Designing a minibinder against a putative pre-16S rRNA nuclease

The site on this bacterial putative pre-16S rRNA nuclease posed a problem of mixed chemistry. Leucine, isoleucine and proline side chains lay among acidic and basic groups, across helices, loops and a short stretch of strand. A binder covering such a surface had to fit its shape while bearing the cost of any water displaced from charged groups.

Target sequence: MRILGMDYGRRRLGFAVSDETALIARPLPTYRRSHAPATDLAHVARLTRSLDIHAVVIGLPLHMNGSKGEMAQEVEAFAARLKSEISVPIHFWDERLSSHEAERVLLEGDVKRKDRKLLRDGLAATLILQGYLDHQRQQATPCEPPPADD

Starting binder, a helical design of 69 residues: DDDNEEVALIVEPFFKIQKKKLKKKLKRLLKLKGSGSRETRFKIRRVLKQLRKVERVHEEDLKEYKEKQ

A model of the two together, with the target as the first chain:
Amino acid sequence: MRILGMDYGRRRLGFAVSDETALIARPLPTYRRSHAPATDLAHVARLTRSLDIHAVVIGLPLHMNGSKGEMAQEVEAFAARLKSEISVPIHFWDERLSSHEAERVLLEGDVKRKDRKLLRDGLAATLILQGYLDHQRQQATPCEPPPADD
Amino acid sequence: DDDNEEVALIVEPFFKIQKKKLKKKLKRLLKLKGSGSRETRFKIRRVLKQLRKVERVHEEDLKEYKEKQ
């Protein structure tokens, strides 16, 4: 059961995909948007089919106070159109939780300062997806604890 | 292509941090193990399973990247 992560941009769409057990995200190549929105939607739909995607997670760029700006409205409009092109659910993930982590990943990985901006943009979809996956695991904790020591 | 090379540069630092996060979570849970909580023992087993998965996926991605060289 694979999950697709997407980072919406006006010029590019960033992508990531989970493993088959939805535990860990990994990056996919970035897609350059066309002049035709229908072409962009078709690309995402094709990707969901080719990777056997079970759900799509899209980053939602909220203001720090939680309000929606123009970009968040664009993301929601794109998702609404995408929903008619795919047969799997679409979820939003609050990007405010991911931006600090992108910087931390690059610093911890000893990435050169000149490369950090480029790689941060490429990591965005992956961190959005990973944040979603981590959250879903916490919510999946059983209501009753497991049996005592076996 | 340049997009595939960009992805390859991201893989190593990303997985390094994911492993570090899980190891840090494991350390915290092991400190709580003395409480005897069933929830804590369950969470420890889940973190260990996640670490094995992360290591397996990381190794598979590295192998795939090298074969494309």

All structures and binding outcomes here were computational estimates, and none was measured. Each variant was made from the current lead, meaning the best design up to that point, and compared with it. Mutated positions always refer to the binder.

1. The mutation F to Q at position 14 was disfavored by the calculation. From helix 1, the phenylalanine had rested against target I24, A25, L123, T126, L127 and Q130, spanning the strand region and a neighboring helix. With glutamine, the binder could not be placed reliably. A polar amide was probably a poor match for this largely nonpolar patch, and the starting design remained the current lead.

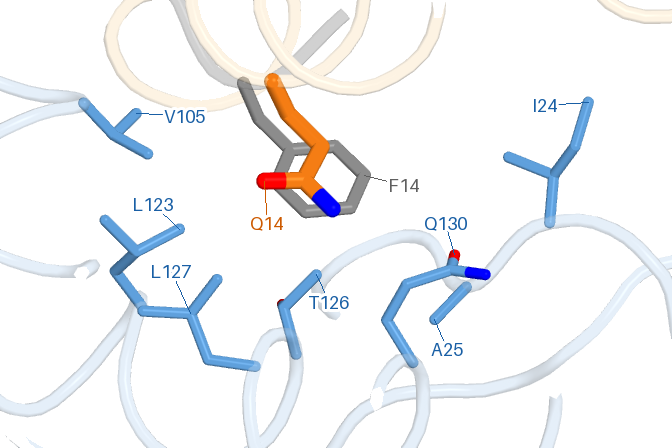
F to Q at position 14 beside target I24, A25, L123, T126, L127 and Q130, with the old side chain gray, the new one orange and target residues blue. Dashes in these pictures mark polar contacts in a single prediction; some don't hold up in repeat predictions, and the text doesn't count them.

2. Changing V to A at position 54, in helix 2, was favored, and this variant became the current lead. Both side chains touched target I24. Binder K53 gained contact with that isoleucine while binder F14 and Q18 lost it, and binder F15 reached target R26. The smaller side chain may have let the helices settle more comfortably around the target loop.

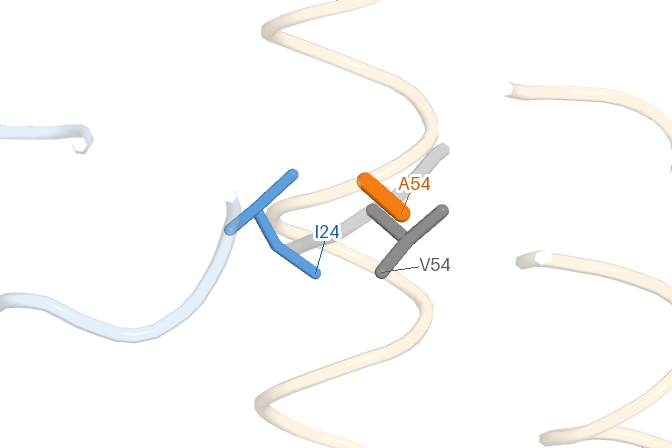
V to A at position 54, next to target I24.

3. With L to W at position 9, the variant was disfavored and was dropped. The helix 1 leucine had lain against target L119, whereas the tryptophan variant gave no dependable model of the complex. Both residues were hydrophobic, so the bulk and rigidity of the indole ring were the likelier difficulty.

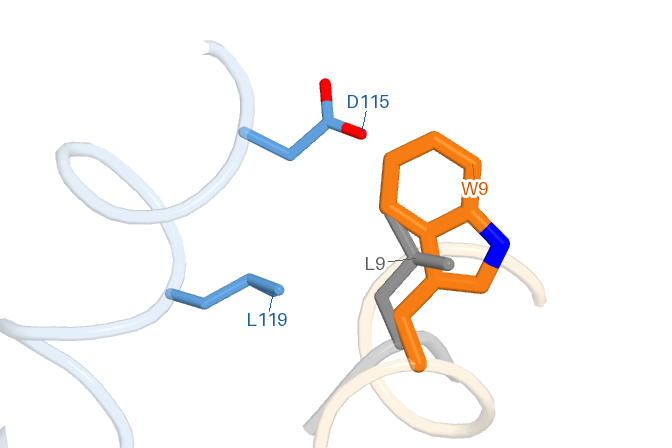
L to W at position 9, with target D115 and L119.

4. Together, R to S at position 46 and K to L at position 53 were favored by the calculation, and both helix 2 mutations were carried forward. Position 46 only grazed target R137 before and after. At position 53, leucine gave up the lysine's salt bridges to target D19 and E20 but stayed against target L23 and I24. Elsewhere, binder Q18 gained a hydrogen bond to target Q130, while binder F15 lost contact with target I24 and R26. A better nonpolar match to the loop, or less positive charge near target R137, could have helped, but neither mutation was tested alone.

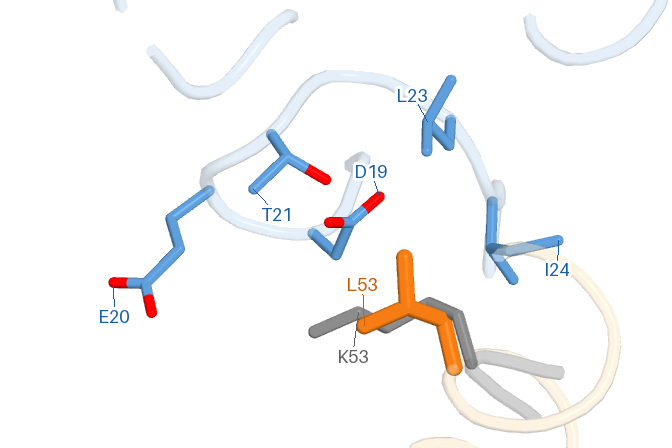
K to L at position 53, near target D19, E20, T21, L23 and I24.

5. The mutation V to E at position 57 left the prediction about level and was not kept. The helix 2 valine had touched target I24 and R26. Glutamate retained the I24 contact and formed a salt bridge with R26, but it also came near the negative charge of target E20. Attraction and repulsion may have roughly cancelled.

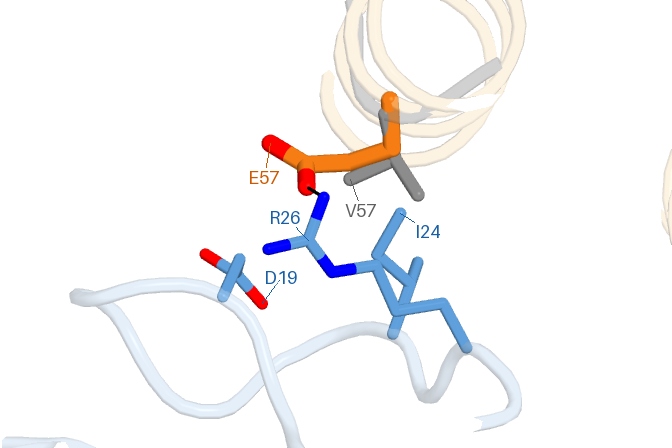
V to E at position 57, with target D19, I24 and R26.

6. A variant combining Q to R at position 50 with V to I at position 57 was favored and took over as the current lead. In helix 2, the arginine still lay against target L23 and R137, but it lost the glutamine's contact with target I24 and traded a hydrogen bond to R137 for a close approach of like charges. The isoleucine kept the valine's partners, target I24 and R26, and binder F15 regained the latter. The larger isoleucine might have filled the space better, but the contacts did not clearly explain the gain or assign it to either mutation.

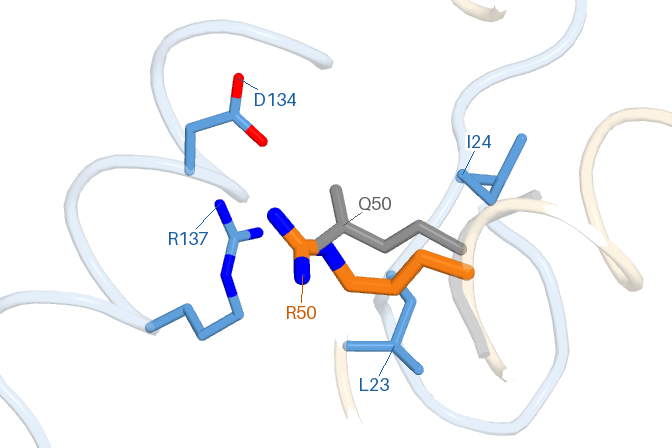
Q to R at position 50, among target L23, I24, D134 and R137.

7. When V to M at position 7, P to I at position 13 and K to H at position 49 were combined, the calculation favored the result, and all three entered the current lead. In helix 1, methionine covered target P27, L28 and P29 as valine had, and isoleucine settled against target V105, which proline had only brushed. In helix 2, histidine made less contact with target L23 than lysine had. Removing a proline may have steadied helix 1 while adding nonpolar contact, although the contribution of each mutation remained unknown.

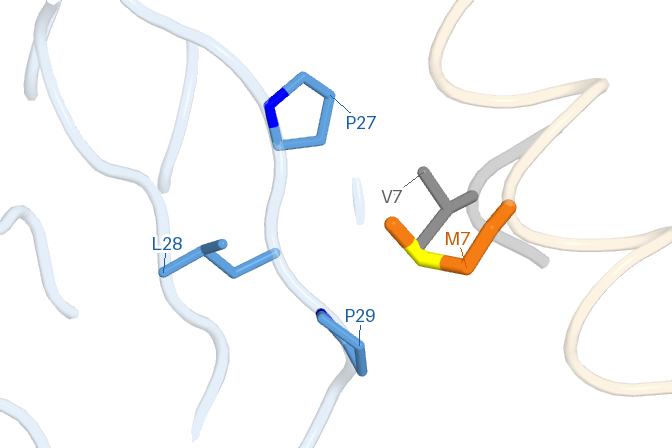
V to M at position 7, beside target P27, L28 and P29.

8. Exchanging I to L at position 10 was neither favored nor disfavored, so isoleucine stayed. On helix 1, leucine preserved the contacts with target L119, G122 and L123 but lost target P27. The salt bridge from binder E60 to target R26 also disappeared. This patch appeared to accept either branching pattern in a nonpolar side chain of that size.

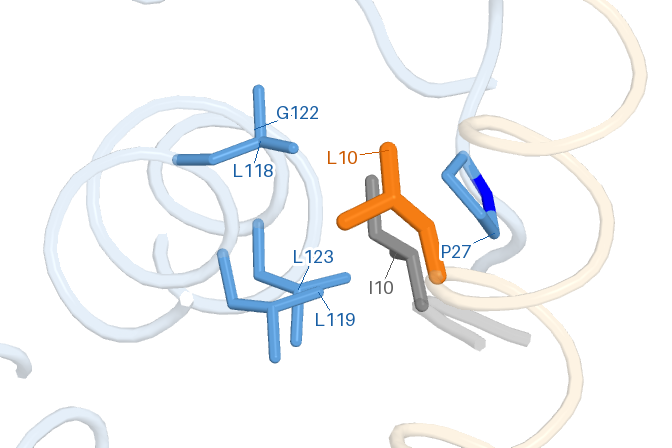
I to L at position 10, with target P27, L118, L119, G122 and L123.

9. Pairing I to L at position 10 with D to M at position 61 made no appreciable difference, and neither was retained. Leucine touched target L118, G122 and L123, leaving P27 and L119. In helix 2, methionine replaced the aspartate's salt bridge to target R26 with packing against R26 and P27. Binder V11 lost target P27, and binder E60 lost its salt bridge. The new packing may simply have offset these losses.

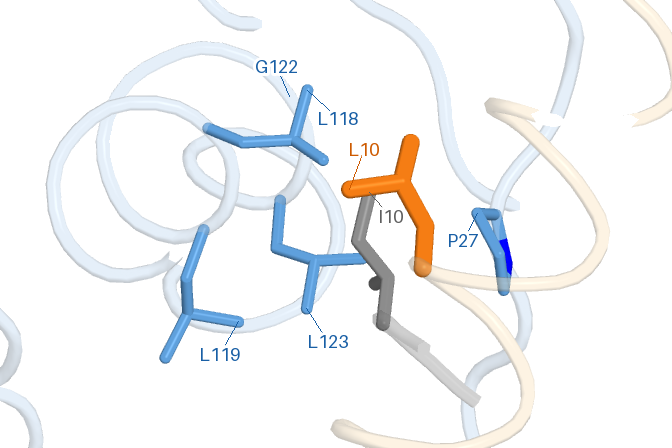
I to L at position 10 in the paired variant, near target P27, L118, L119, G122 and L123.

10. For E to R at position 59 together with L to V at position 62, the calculation showed no preference, and the current lead stood. Neither helix 2 position made consistent contact with the target before or after, which probably explained why even a charge reversal mattered so little.

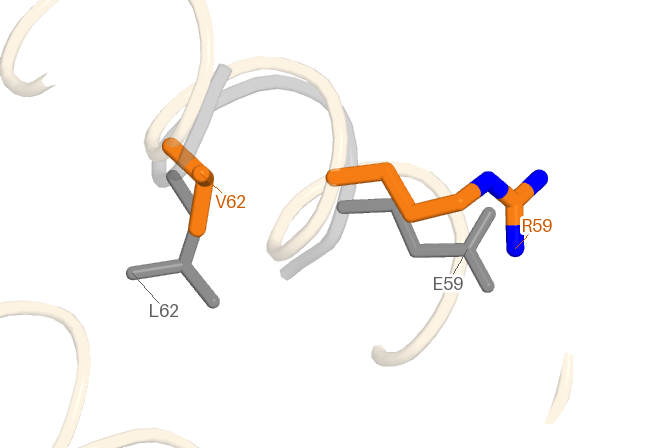
E to R at position 59 and L to V at position 62, with no target residue near enough to draw.

11. The combination of K to A at position 16, L to M at position 51 and D to M at position 61 came out about even and was set aside. Positions 16 and 51, in helices 1 and 2 respectively, had no lasting target partner in either form. Methionine 61 again exchanged a salt bridge for contact with target R26 and P27, while binder F15 and E60 lost their hold on R26. The changes around that arginine seemed to balance.

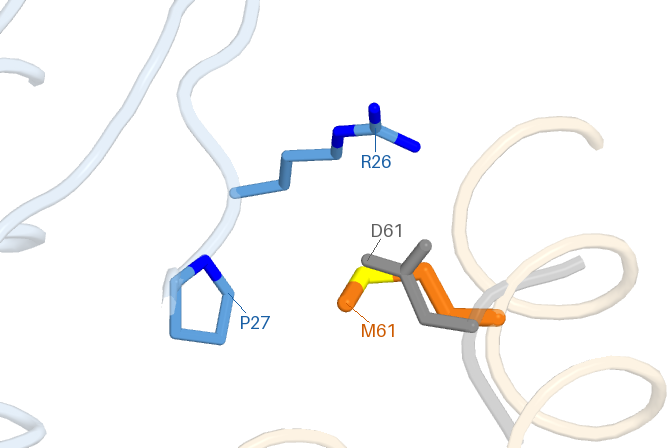
D to M at position 61 in the triple variant, beside target R26 and P27.

12. The mutation F to V at position 14 was roughly neutral in the calculation, and phenylalanine was kept. Valine touched target P27 and T126, giving up the ring's contacts with target A25, L123, L127 and Q130. Binder I10 and F15 also lost contacts, but binder Q18 gained hydrogen bonds to target Q130 and the backbone of target A25, which may have compensated. Set beside the glutamine variant, this suggested that nonpolar character mattered more here than an aromatic ring.

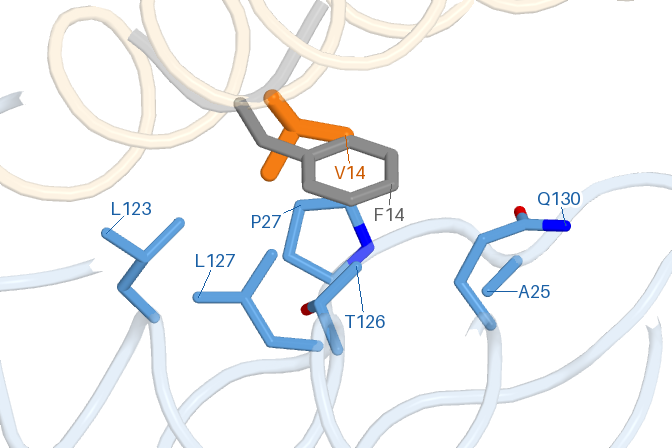
F to V at position 14, among target A25, P27, L123, T126, L127 and Q130.

13. With F to Q at position 15, the variant fared much like the current lead and did not replace it. The helix 1 ring had leaned on target I24 and R26, whereas glutamine found no regular partner. The binder shifted and lost its E60 salt bridge, but its Q18 formed a hydrogen bond to target Q130, its H58 formed one to the backbone of target A25, and its I57 reached target D19. This rearrangement plausibly made up for the missing ring.

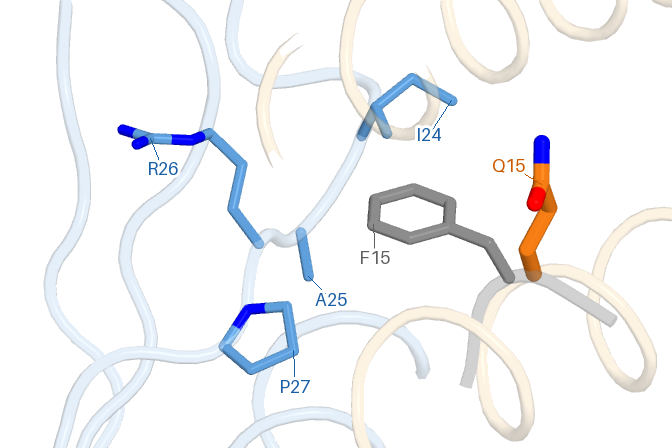
F to Q at position 15, alongside target I24, A25, R26 and P27.

14. Changing E to G at position 6 had little predicted effect and was not adopted. The glutamate had touched target L118, and glycine lost that contact with no change elsewhere. This contact, early in helix 1, apparently contributed little.

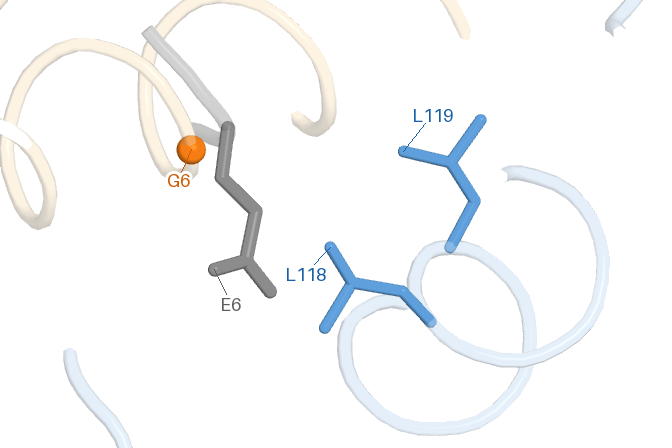
E to G at position 6, near target L118 and L119.

15. Tested alone, D to M at position 61 was neither favored nor disfavored, and aspartate remained. Methionine lay against target R26 and P27, while the salt bridges from binder positions 60 and 61 to R26 were lost. The single mutation supported the earlier inference that packing could stand in for charge pairing here without improving on it.

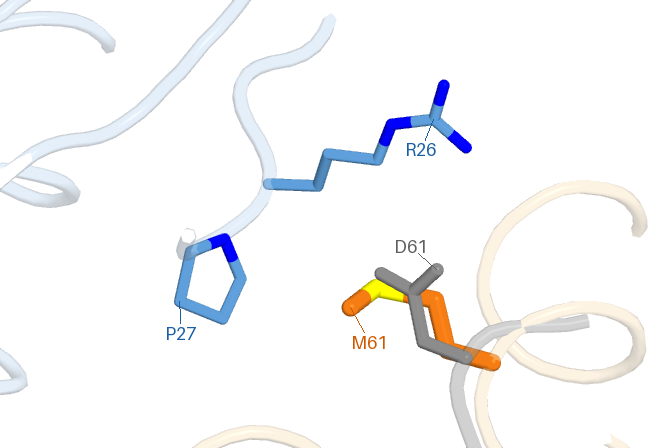
D to M at position 61 alone, with target R26 and P27.

16. To the mutation D to Q at position 61, the calculation was similarly indifferent, leaving the current lead in place. Glutamine touched target R26 and P27 and formed a hydrogen bond to the P27 backbone, while the salt bridges from binder D61 and E60 disappeared. Acidic, nonpolar and neutral polar side chains thus all seemed workable at this position.

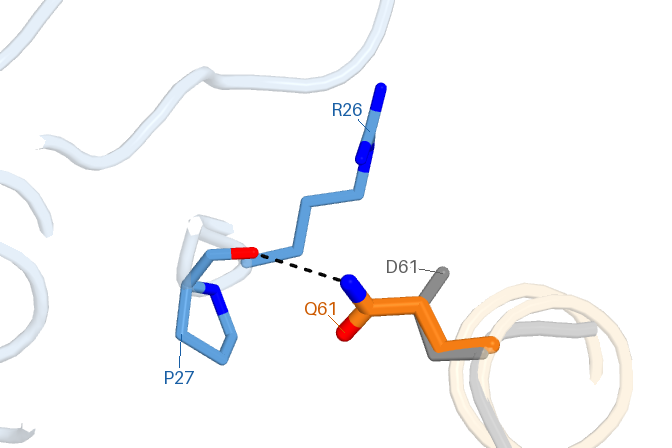
D to Q at position 61, next to target R26 and P27.

17. A variant carrying I to L at position 10 and Y to W at position 65 roughly matched the current lead and was not taken forward. Leucine again kept target L119, G122 and L123 while losing P27. Late in helix 2, tryptophan rested on target P29, which tyrosine had only skimmed, and binder E60 lost its salt bridge to target R26. The added ring contact brought no net predicted benefit in this pairing.

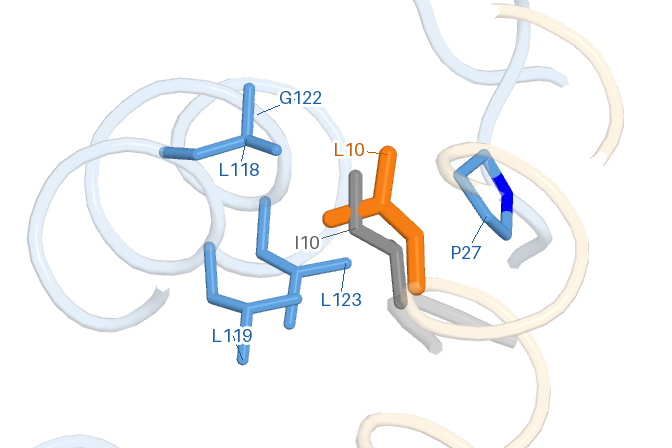
I to L at position 10, shown with target P27, L118, L119, G122 and L123.

18. The mutation L to M at position 9 left the outcome essentially unchanged, and leucine was retained. Both side chains lay against target L119. Taken with the tryptophan variant, this suggested room for a medium-sized or flexible nonpolar group but not for a large rigid ring.

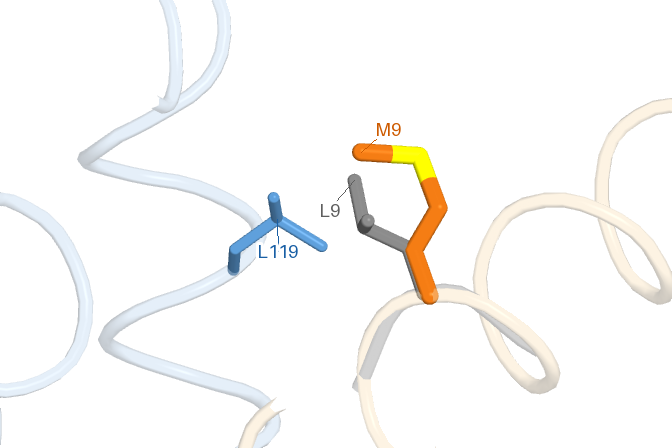
L to M at position 9, beside target L119.

The best design overall was variant 7, which the calculation favored over the start by a large margin. It carried V to M at position 7, P to I at 13, R to S at 46, K to H at 49, Q to R at 50, K to L at 53, V to A at 54 and V to I at 57. Its interface was predicted with confidence.

Final binder sequence: DDDNEEMALIVEIFFKIQKKKLKKKLKRLLKLKGSGSRETRFKIRSVLHRLRLAERIHEEDLKEYKEKQ

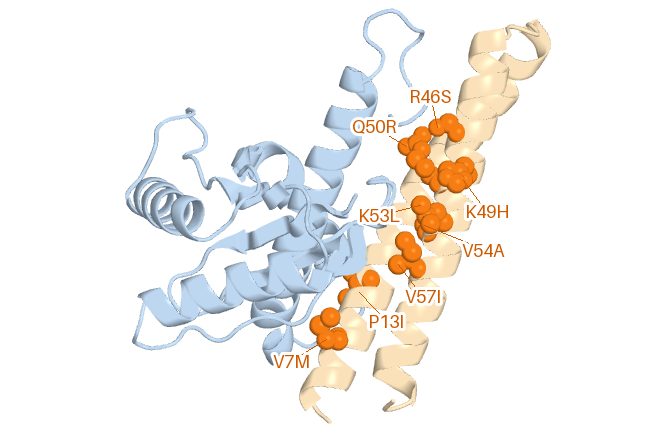
The whole final complex, with the target pale blue, the binder pale orange and side chains that differ from the start as orange spheres.

Against this target, the predictions favored a mostly nonpolar face built from two helices. On helix 1, binder M7, I10 and V11 gathered around target P27, binder L9, I10 and F14 covered the target helix bearing L119 and L123, and binder I13 and I17 met target V105. Leucine or methionine served at position 9, isoleucine or leucine at 10, and phenylalanine or valine at 14. The choices to avoid were bulky tryptophan at 9 and polar glutamine at 14.

On helix 2, the predictions favored a small alanine at 54, with binder L53 and I57 joining it around target I24. Of the retained mutations, only that alanine was shown to be favored alone. Modelled salt bridges joined binder K21 to target D134 and binder E60 and D61 to target R26. Charge pairing with that arginine appeared replaceable, however, and adding a further acid at position 57, near target E20, offered no predicted gain in binding.